# Designing a minibinder for a Gordonia cold shock domain-containing protein

Target sequence: MPSTVGTVRVWHSEDGWGVLDSEATPGGAWAHFSEVVGDGFRSLTPGQEVEFEYEERAVDEYPYRANNIRGR

Starting minibinder: NEFEELVEKMFEILKDVKTDDFDDILAAYKKNKEEVKKLAKEYSDESEQFLKDNGIDIPVEKFSDNMIIGFLILIQRELLQ

This is the structural model for those sequences.
Amino acid sequence: MPSTVGTVRVWHSEDGWGVLDSEATPGGAWAHFSEVVGDGFRSLTPGQEVEFEYEERAVDEYPYRANNIRGR
Amino acid sequence: NEFEELVEKMFEILKDVKTDDFDDILAAYKKNKEEVKKLAKEYSDESEQFLKDNGIDIPVEKFSDNMIIGFLILIQRELLQ
């Protein structure tokens, strides 16, 4: 599964999801909190730089789904 | 302990699910939605603490479907190791 570096567009903390932006994922990548890896906290912040794997698997208007999301 | 009981009951609901994939867990959740929600509330302290340990501090009555699905995914991921 390919990986890329991007930024968090929006994070809906009370609903456990958000959208990531990168050059590799035009239109956006849908991100569920269960895919956030690291030191046990699975929340992200808008503008945060992240590395993530992606697949072309649309969720709503977002053409990509993010996996193995790592904050930088 | 109470958390182990919750995990056992959730595992029984997920017994035919062989992955921790979001779509597979979502399908199982949809089939068992009321039972899963009842279990999360019955074991509210354990459910809230589990998500709190993962950086999500909200009361169980405010758990969205996405949060409950995430809870199930994380349990399944631990069990499938």

The site on this Gordonia cold shock domain-containing protein combines aromatic residues (Trp30, His32, Phe33), an acidic loop (Glu14, Asp15) and arginines (Arg42, Arg57, Arg65). Binder helix 2 meets target Trp30, His32, Arg57 and Arg65, helix 3 reaches target Arg42, and helix 4 runs from the acidic loop past target His32 to Ser34 and Arg42.

All structures and binding effects here are computed predictions, not measurements. Each variant is made from the best design so far, called the parent, and edits always refer to binder residues.

## Helix 4 and the preceding loop

The predicted affinity of the Gly55→Met, Ile69→Ser variant, set against the starting design, comes out far behind. The original residues only graze target Phe41 and His32, respectively. The variant cannot be placed reliably on the target, so there are no new contacts to read, and neither edit can be singled out.

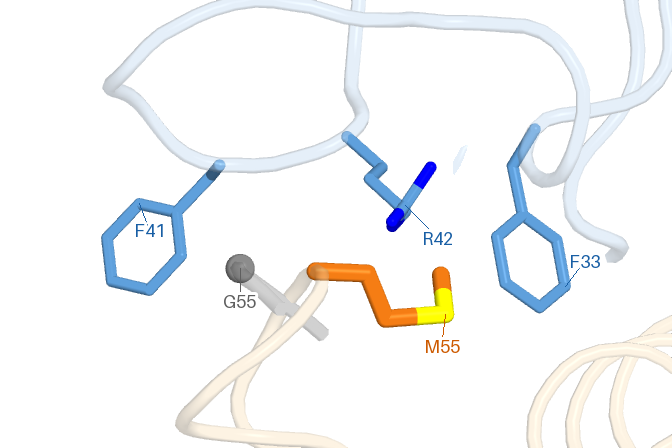
Gly55→Met near target Phe33, Phe41 and Arg42, with the old side chain gray, the new one orange and target residues blue. The close-ups each come from a single predicted structure, whose polar contacts are dashed; the discussion ignores those that don't recur across predictions.

Taken alone, Met67→Ile is predicted to bind far more tightly and becomes the parent. Methionine lies against target Glu14 and Asp15; isoleucine keeps those contacts and adds target Phe33. A stiffer, branched hydrophobic side chain probably fits better between the acidic loop and that ring.

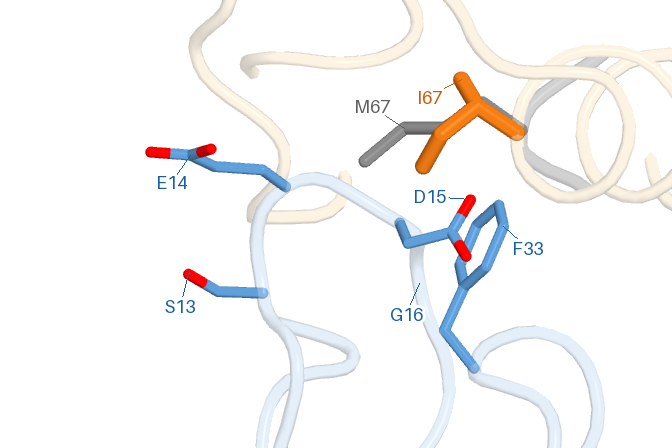
Met67→Ile with target Glu14, Asp15 and Phe33.

## Around target Arg57, Arg65 and His32

Next come Asp23→Leu and Asp53→Ala. Predicted affinity: worsened. Binder Asp23 forms salt bridges with target Arg57 and Arg65, which neutral leucine merely brushes. Position 53, in helix 3, hardly engages the target before or after, so lost charge pairing is the likelier cause.

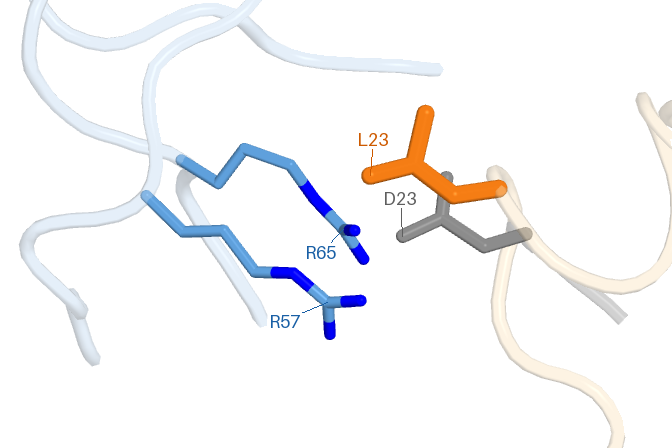
Asp23→Leu with target Arg57 and Arg65.

Against the parent, Phe22→Val with Asp23→Arg and Asp53→Leu comes out far behind in computed affinity. Valine gives up the ring's contacts with target Trp30 and His32 and leans on Arg65 instead. Arginine at 23 replaces the salt bridges with a positive charge beside target Arg57, while position 53 stays peripheral. Lost aromatic packing and charge repulsion plausibly both contribute.

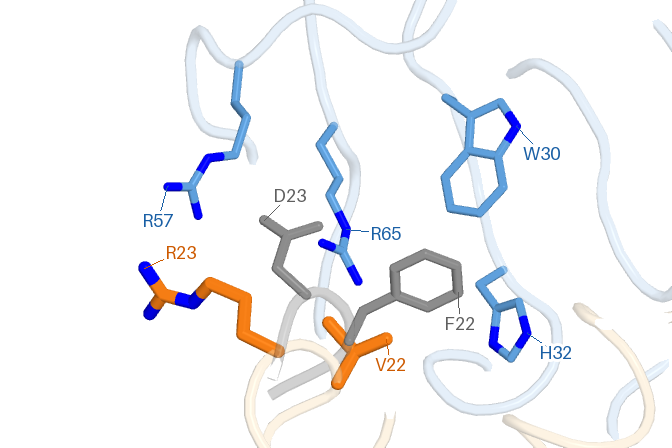
Phe22→Val and Asp23→Arg with target Trp30, His32, Arg57 and Arg65.

The Glu2→Lys, Asn66→Ser variant is expected to bind more tightly, and both edits carry forward. Position 2, in helix 1, has no lasting target contact. In helix 4, Asn66 rests against target Asp15 and makes a backbone hydrogen bond to target His32. Serine keeps that bond and adds hydrogen bonds to His32 and the Asp15 backbone. Its small hydroxyl seems well matched to this polar spot, though the edit is not tested alone.

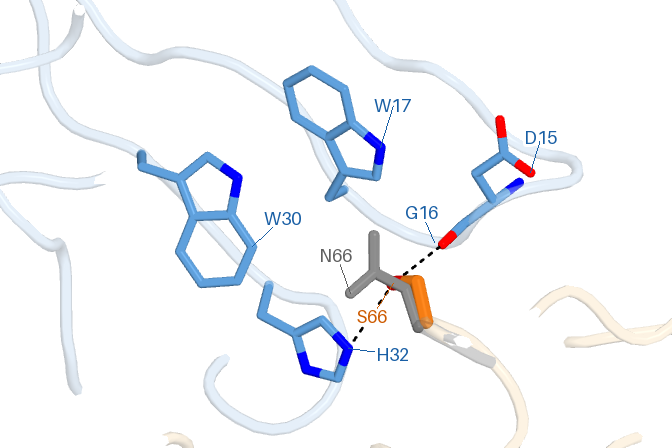
Asn66→Ser with target Asp15, Trp17, Trp30 and His32.

## The binder's outer surface and the interface rim

Now Lys41→Glu. Predicted affinity: about the same, so the parent stays. Neither side chain at this helix 2 position engages the target, which fits the tolerated charge reversal.

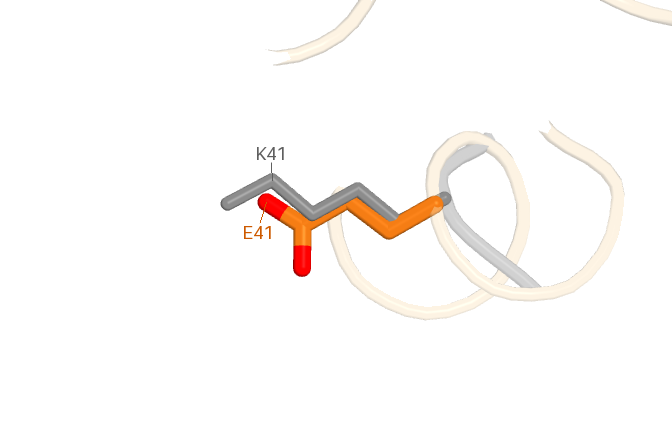
Lys41→Glu, with no target residue near enough to draw.

The modelled affinity of Glu46→Tyr falls behind the parent's. This helix 3 position is off the interface with either residue, so the contacts do not explain the loss.

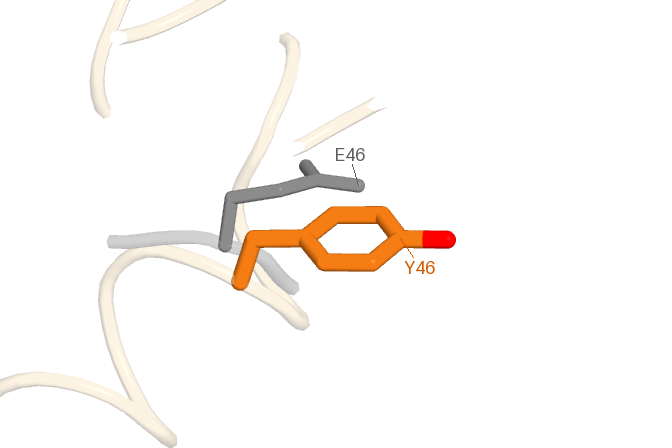
Glu46→Tyr, with no target residue in drawing range.

Together, Phe22→Tyr, Asp23→Tyr and Gly55→Asn are predicted to bind far less tightly. Tyr22 retains target Trp30 and His32 and adds Arg65, and Asn55 settles against target Phe41. However, Tyr23 trades the salt bridges for simple contact with target Arg57. Elsewhere, binder Leu51 leaves target Phe33, and binder Asn54 loses its backbone hydrogen bond with target Arg42. The added packing apparently cannot cover these losses.

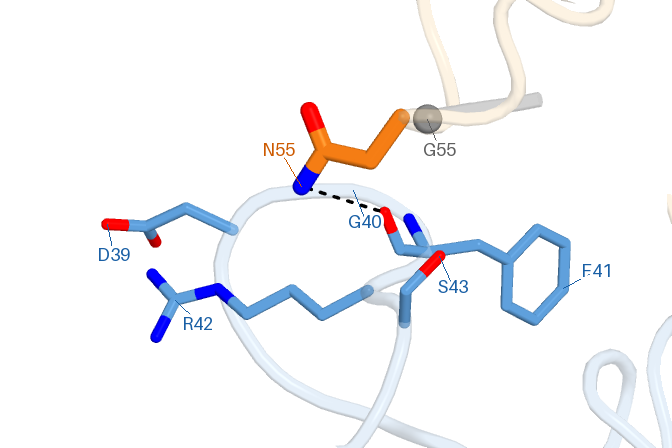
Gly55→Asn beside the target loop from Asp39 to Ser43.

Next are Leu26→Lys and Asp57→Val. Computed affinity: essentially maintained, and neither is kept. These positions, in helix 2 and a loop, make no persistent target contact in either form.

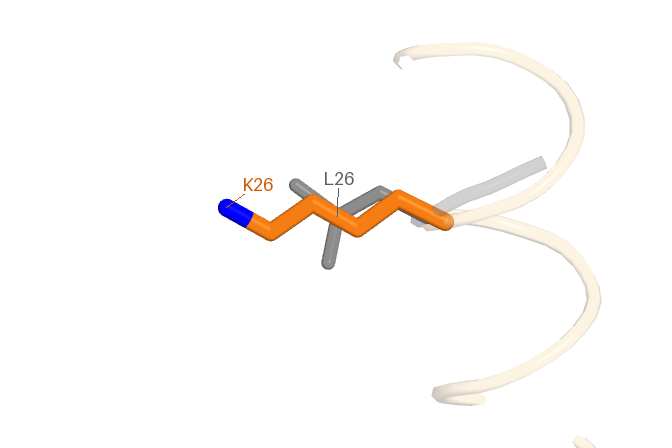
Leu26→Lys, with no target residue close enough to show.

## Around target Arg42 and Glu14

Set against the parent, Ser66→Asn with Leu74→Asp comes out far behind in predicted affinity. Restoring asparagine removes the hydrogen bonds that serine added. Asp74 forms a salt bridge with target Arg42 in place of leucine's packing, while binder Leu51 and Asn54 stop resting against target Phe33 and Arg42, respectively. A new charge pair evidently does not guarantee a gain.

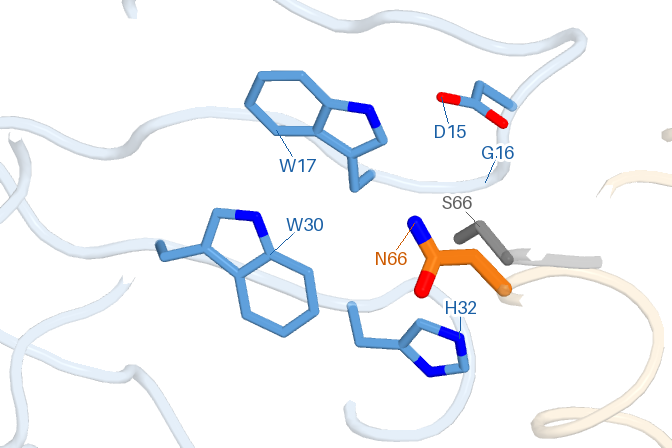
Ser66→Asn with target Asp15, Trp17, Trp30 and His32.

On its own, Leu74→Ser is expected to bind far less tightly. Serine loses the contact with target Arg42 and only skims Phe41. Binder Asn54 also loses its hydrogen bonds to that arginine, and binder Leu51 leaves target Phe33. Arginine has a long hydrocarbon stem, and leucine may hold it in position for the neighbouring contacts.

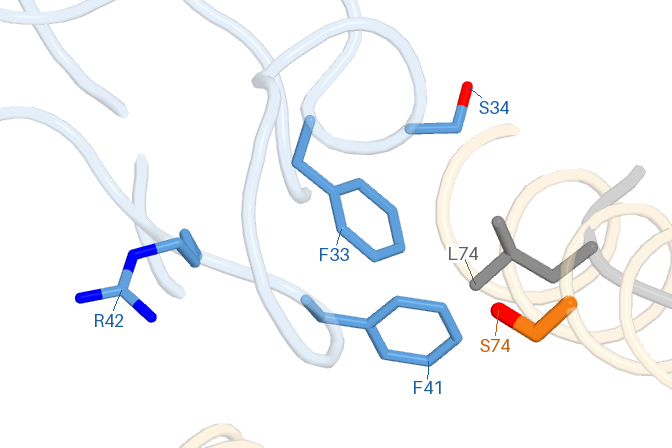
Leu74→Ser with target Phe33, Ser34, Phe41 and Arg42.

Then Asn54→Trp. Predicted affinity: worsened. Asparagine hydrogen-bonds to target Arg42 through both backbone and side chain, whereas tryptophan only lies against it. Binder Leu74 also loses touch with Arg42, suggesting that the bulky ring disturbs the local arrangement.

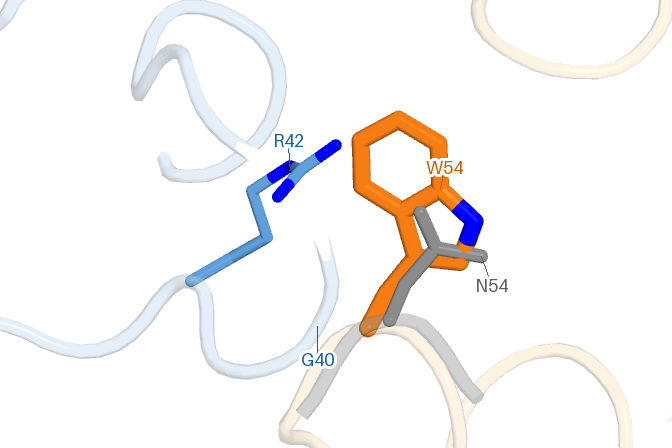
Asn54→Trp with target Gly40 and Arg42.

The computed affinity of Lys52→Tyr with Ile58→Val comes out about even, and the parent stays. Tyr52 gains a glancing contact with target Phe41, and Val58 sits more firmly against target Glu14 than isoleucine does. These edge contacts seem to add little.

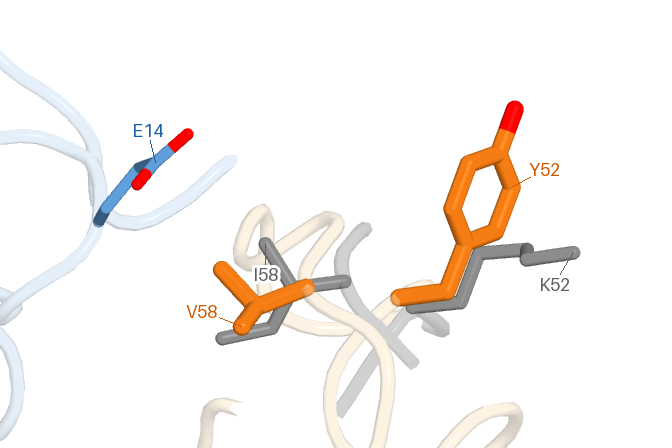
Lys52→Tyr and Ile58→Val with target Glu14.

Combined, Asn54→Val, Leu74→Tyr and Arg77→Glu are predicted to bind far less tightly. Val54 keeps only the backbone bond with target Arg42, while Tyr74 contacts target Phe33 as well as Arg42. Glu77 removes a like-charge approach to Arg42 but forfeits a hydrogen bond to the target's Ser34 backbone and a salt bridge with its Glu35. Binder Asp21, Ser64 and Ile67 also lose their links to target Arg57, Asp15 and Phe33, respectively. No single edit can be blamed for such widespread disruption.

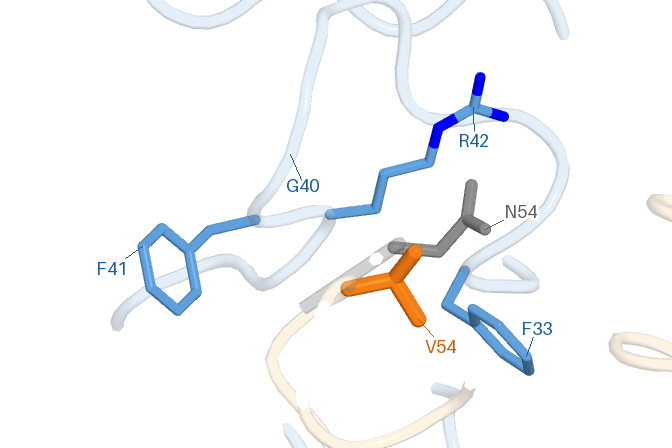
Asn54→Val with target Phe33, Gly40, Phe41 and Arg42.

Next, Asp23→Tyr and Asn54→Ser. Modelled affinity: worsened. Tyr23 again touches target Arg57 without the salt bridges. Ser54 keeps the backbone bond and packing with target Arg42 but lacks asparagine's side-chain hydrogen bond. Either loss could account for the drop.

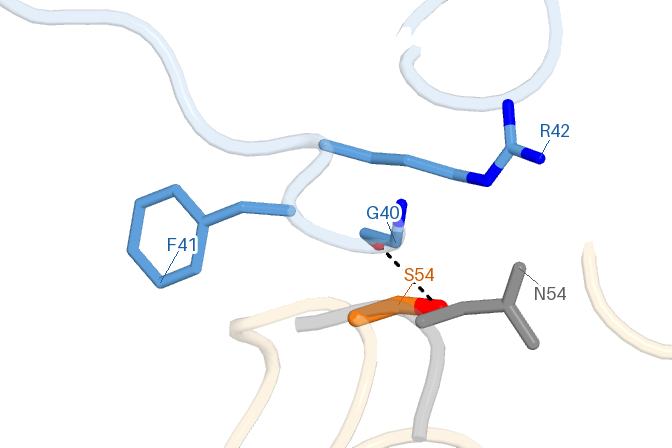
Asn54→Ser with target Gly40, Phe41 and Arg42.

## The scaffold and the target's aromatic patch

Lys38→Glu comes out roughly level with the parent in predicted affinity and is not kept. This helix 2 position has no stable target contact with either charge.

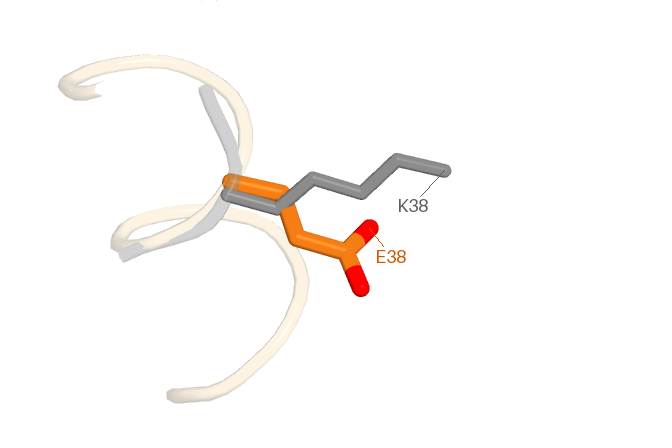
Lys38→Glu, with no target residue near enough to draw.

The Phe11→Leu, Asp57→Val, Leu79→Ala variant is expected to bind more tightly and becomes the parent. None of these positions holds a target contact before or after, but binder Leu74 now also reaches target Ser34. A subtle shift of helix 4 is one possible explanation, and the credit cannot be divided among the edits.

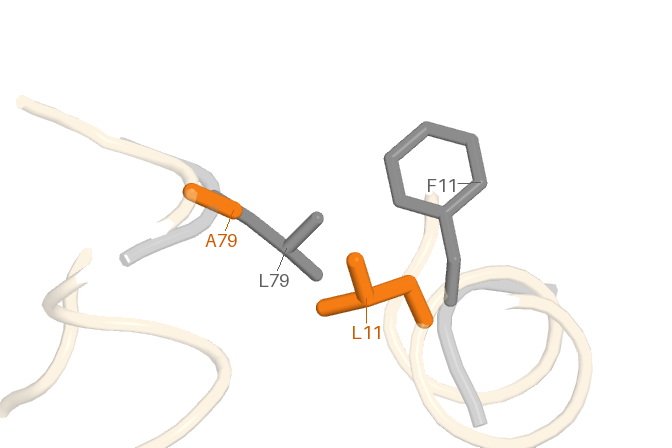
Phe11→Leu and Leu79→Ala, with no target residue in drawing range.

Now Phe22→Tyr, Asp23→Leu and Ile56→Ala. Predicted affinity: much worsened. Tyr22 preserves the contacts with target Trp30 and His32, but Leu23 meets target Arg57 without the salt bridges, and Ala56 no longer reaches target Phe33. Binder Asp21 gains a salt bridge with target Arg65, apparently too little to compensate.

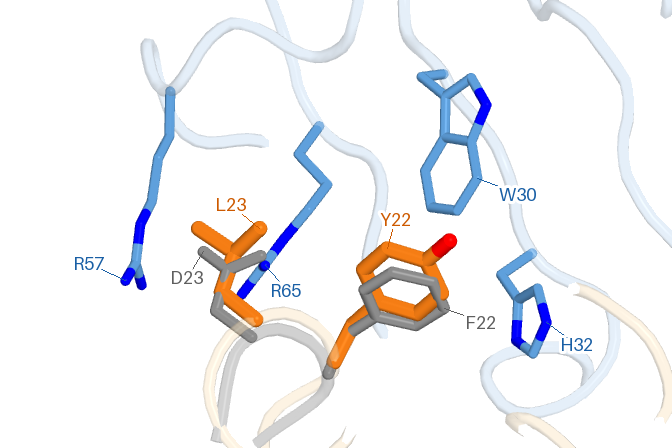
Phe22→Tyr and Asp23→Leu with target Trp30, His32, Arg57 and Arg65.

## The whole interface

The best design carries Glu2→Lys, Phe11→Leu, Asp57→Val, Asn66→Ser, Met67→Ile and Leu79→Ala. It is predicted to bind far better than the start, with a confidently modelled interface.

Final sequence: NKFEELVEKMLEILKDVKTDDFDDILAAYKKNKEEVKKLAKEYSDESEQFLKDNGIVIPVEKFSDSIIIGFLILIQREALQ

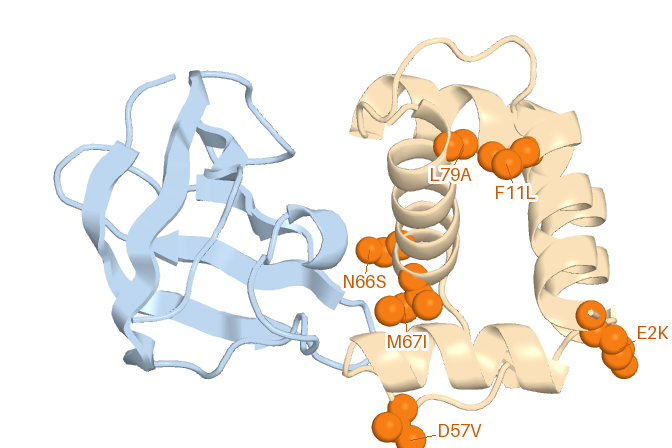
The final complex, with the target pale blue, the binder pale orange and side chains that differ from the start as orange spheres.

The predictions favor a branched hydrophobic isoleucine at binder position 67, between the target's acidic loop and Phe33. At target Arg42, they favor leucine at 74 for packing and asparagine at 54 for hydrogen bonding. Single edits support each of these choices.

On the less direct evidence of combined edits, they favor aspartate at 23 facing target Arg57 and Arg65, a small hydroxyl at 66 between target Asp15 and His32, and an aromatic ring at 22 against target Trp30 and His32. Binder Ile56 at target Phe33, and binder Arg77 at target Ser34 and Glu35, also look worth keeping.

They disfavor removing the acid at 23, placing a small polar residue at 74, or giving up the side-chain hydrogen bond at 54. Both variants that replace binder Gly55 fare poorly, though each carries other edits. Changes away from the interface are often neutral, but can move predicted affinity either way and need checking.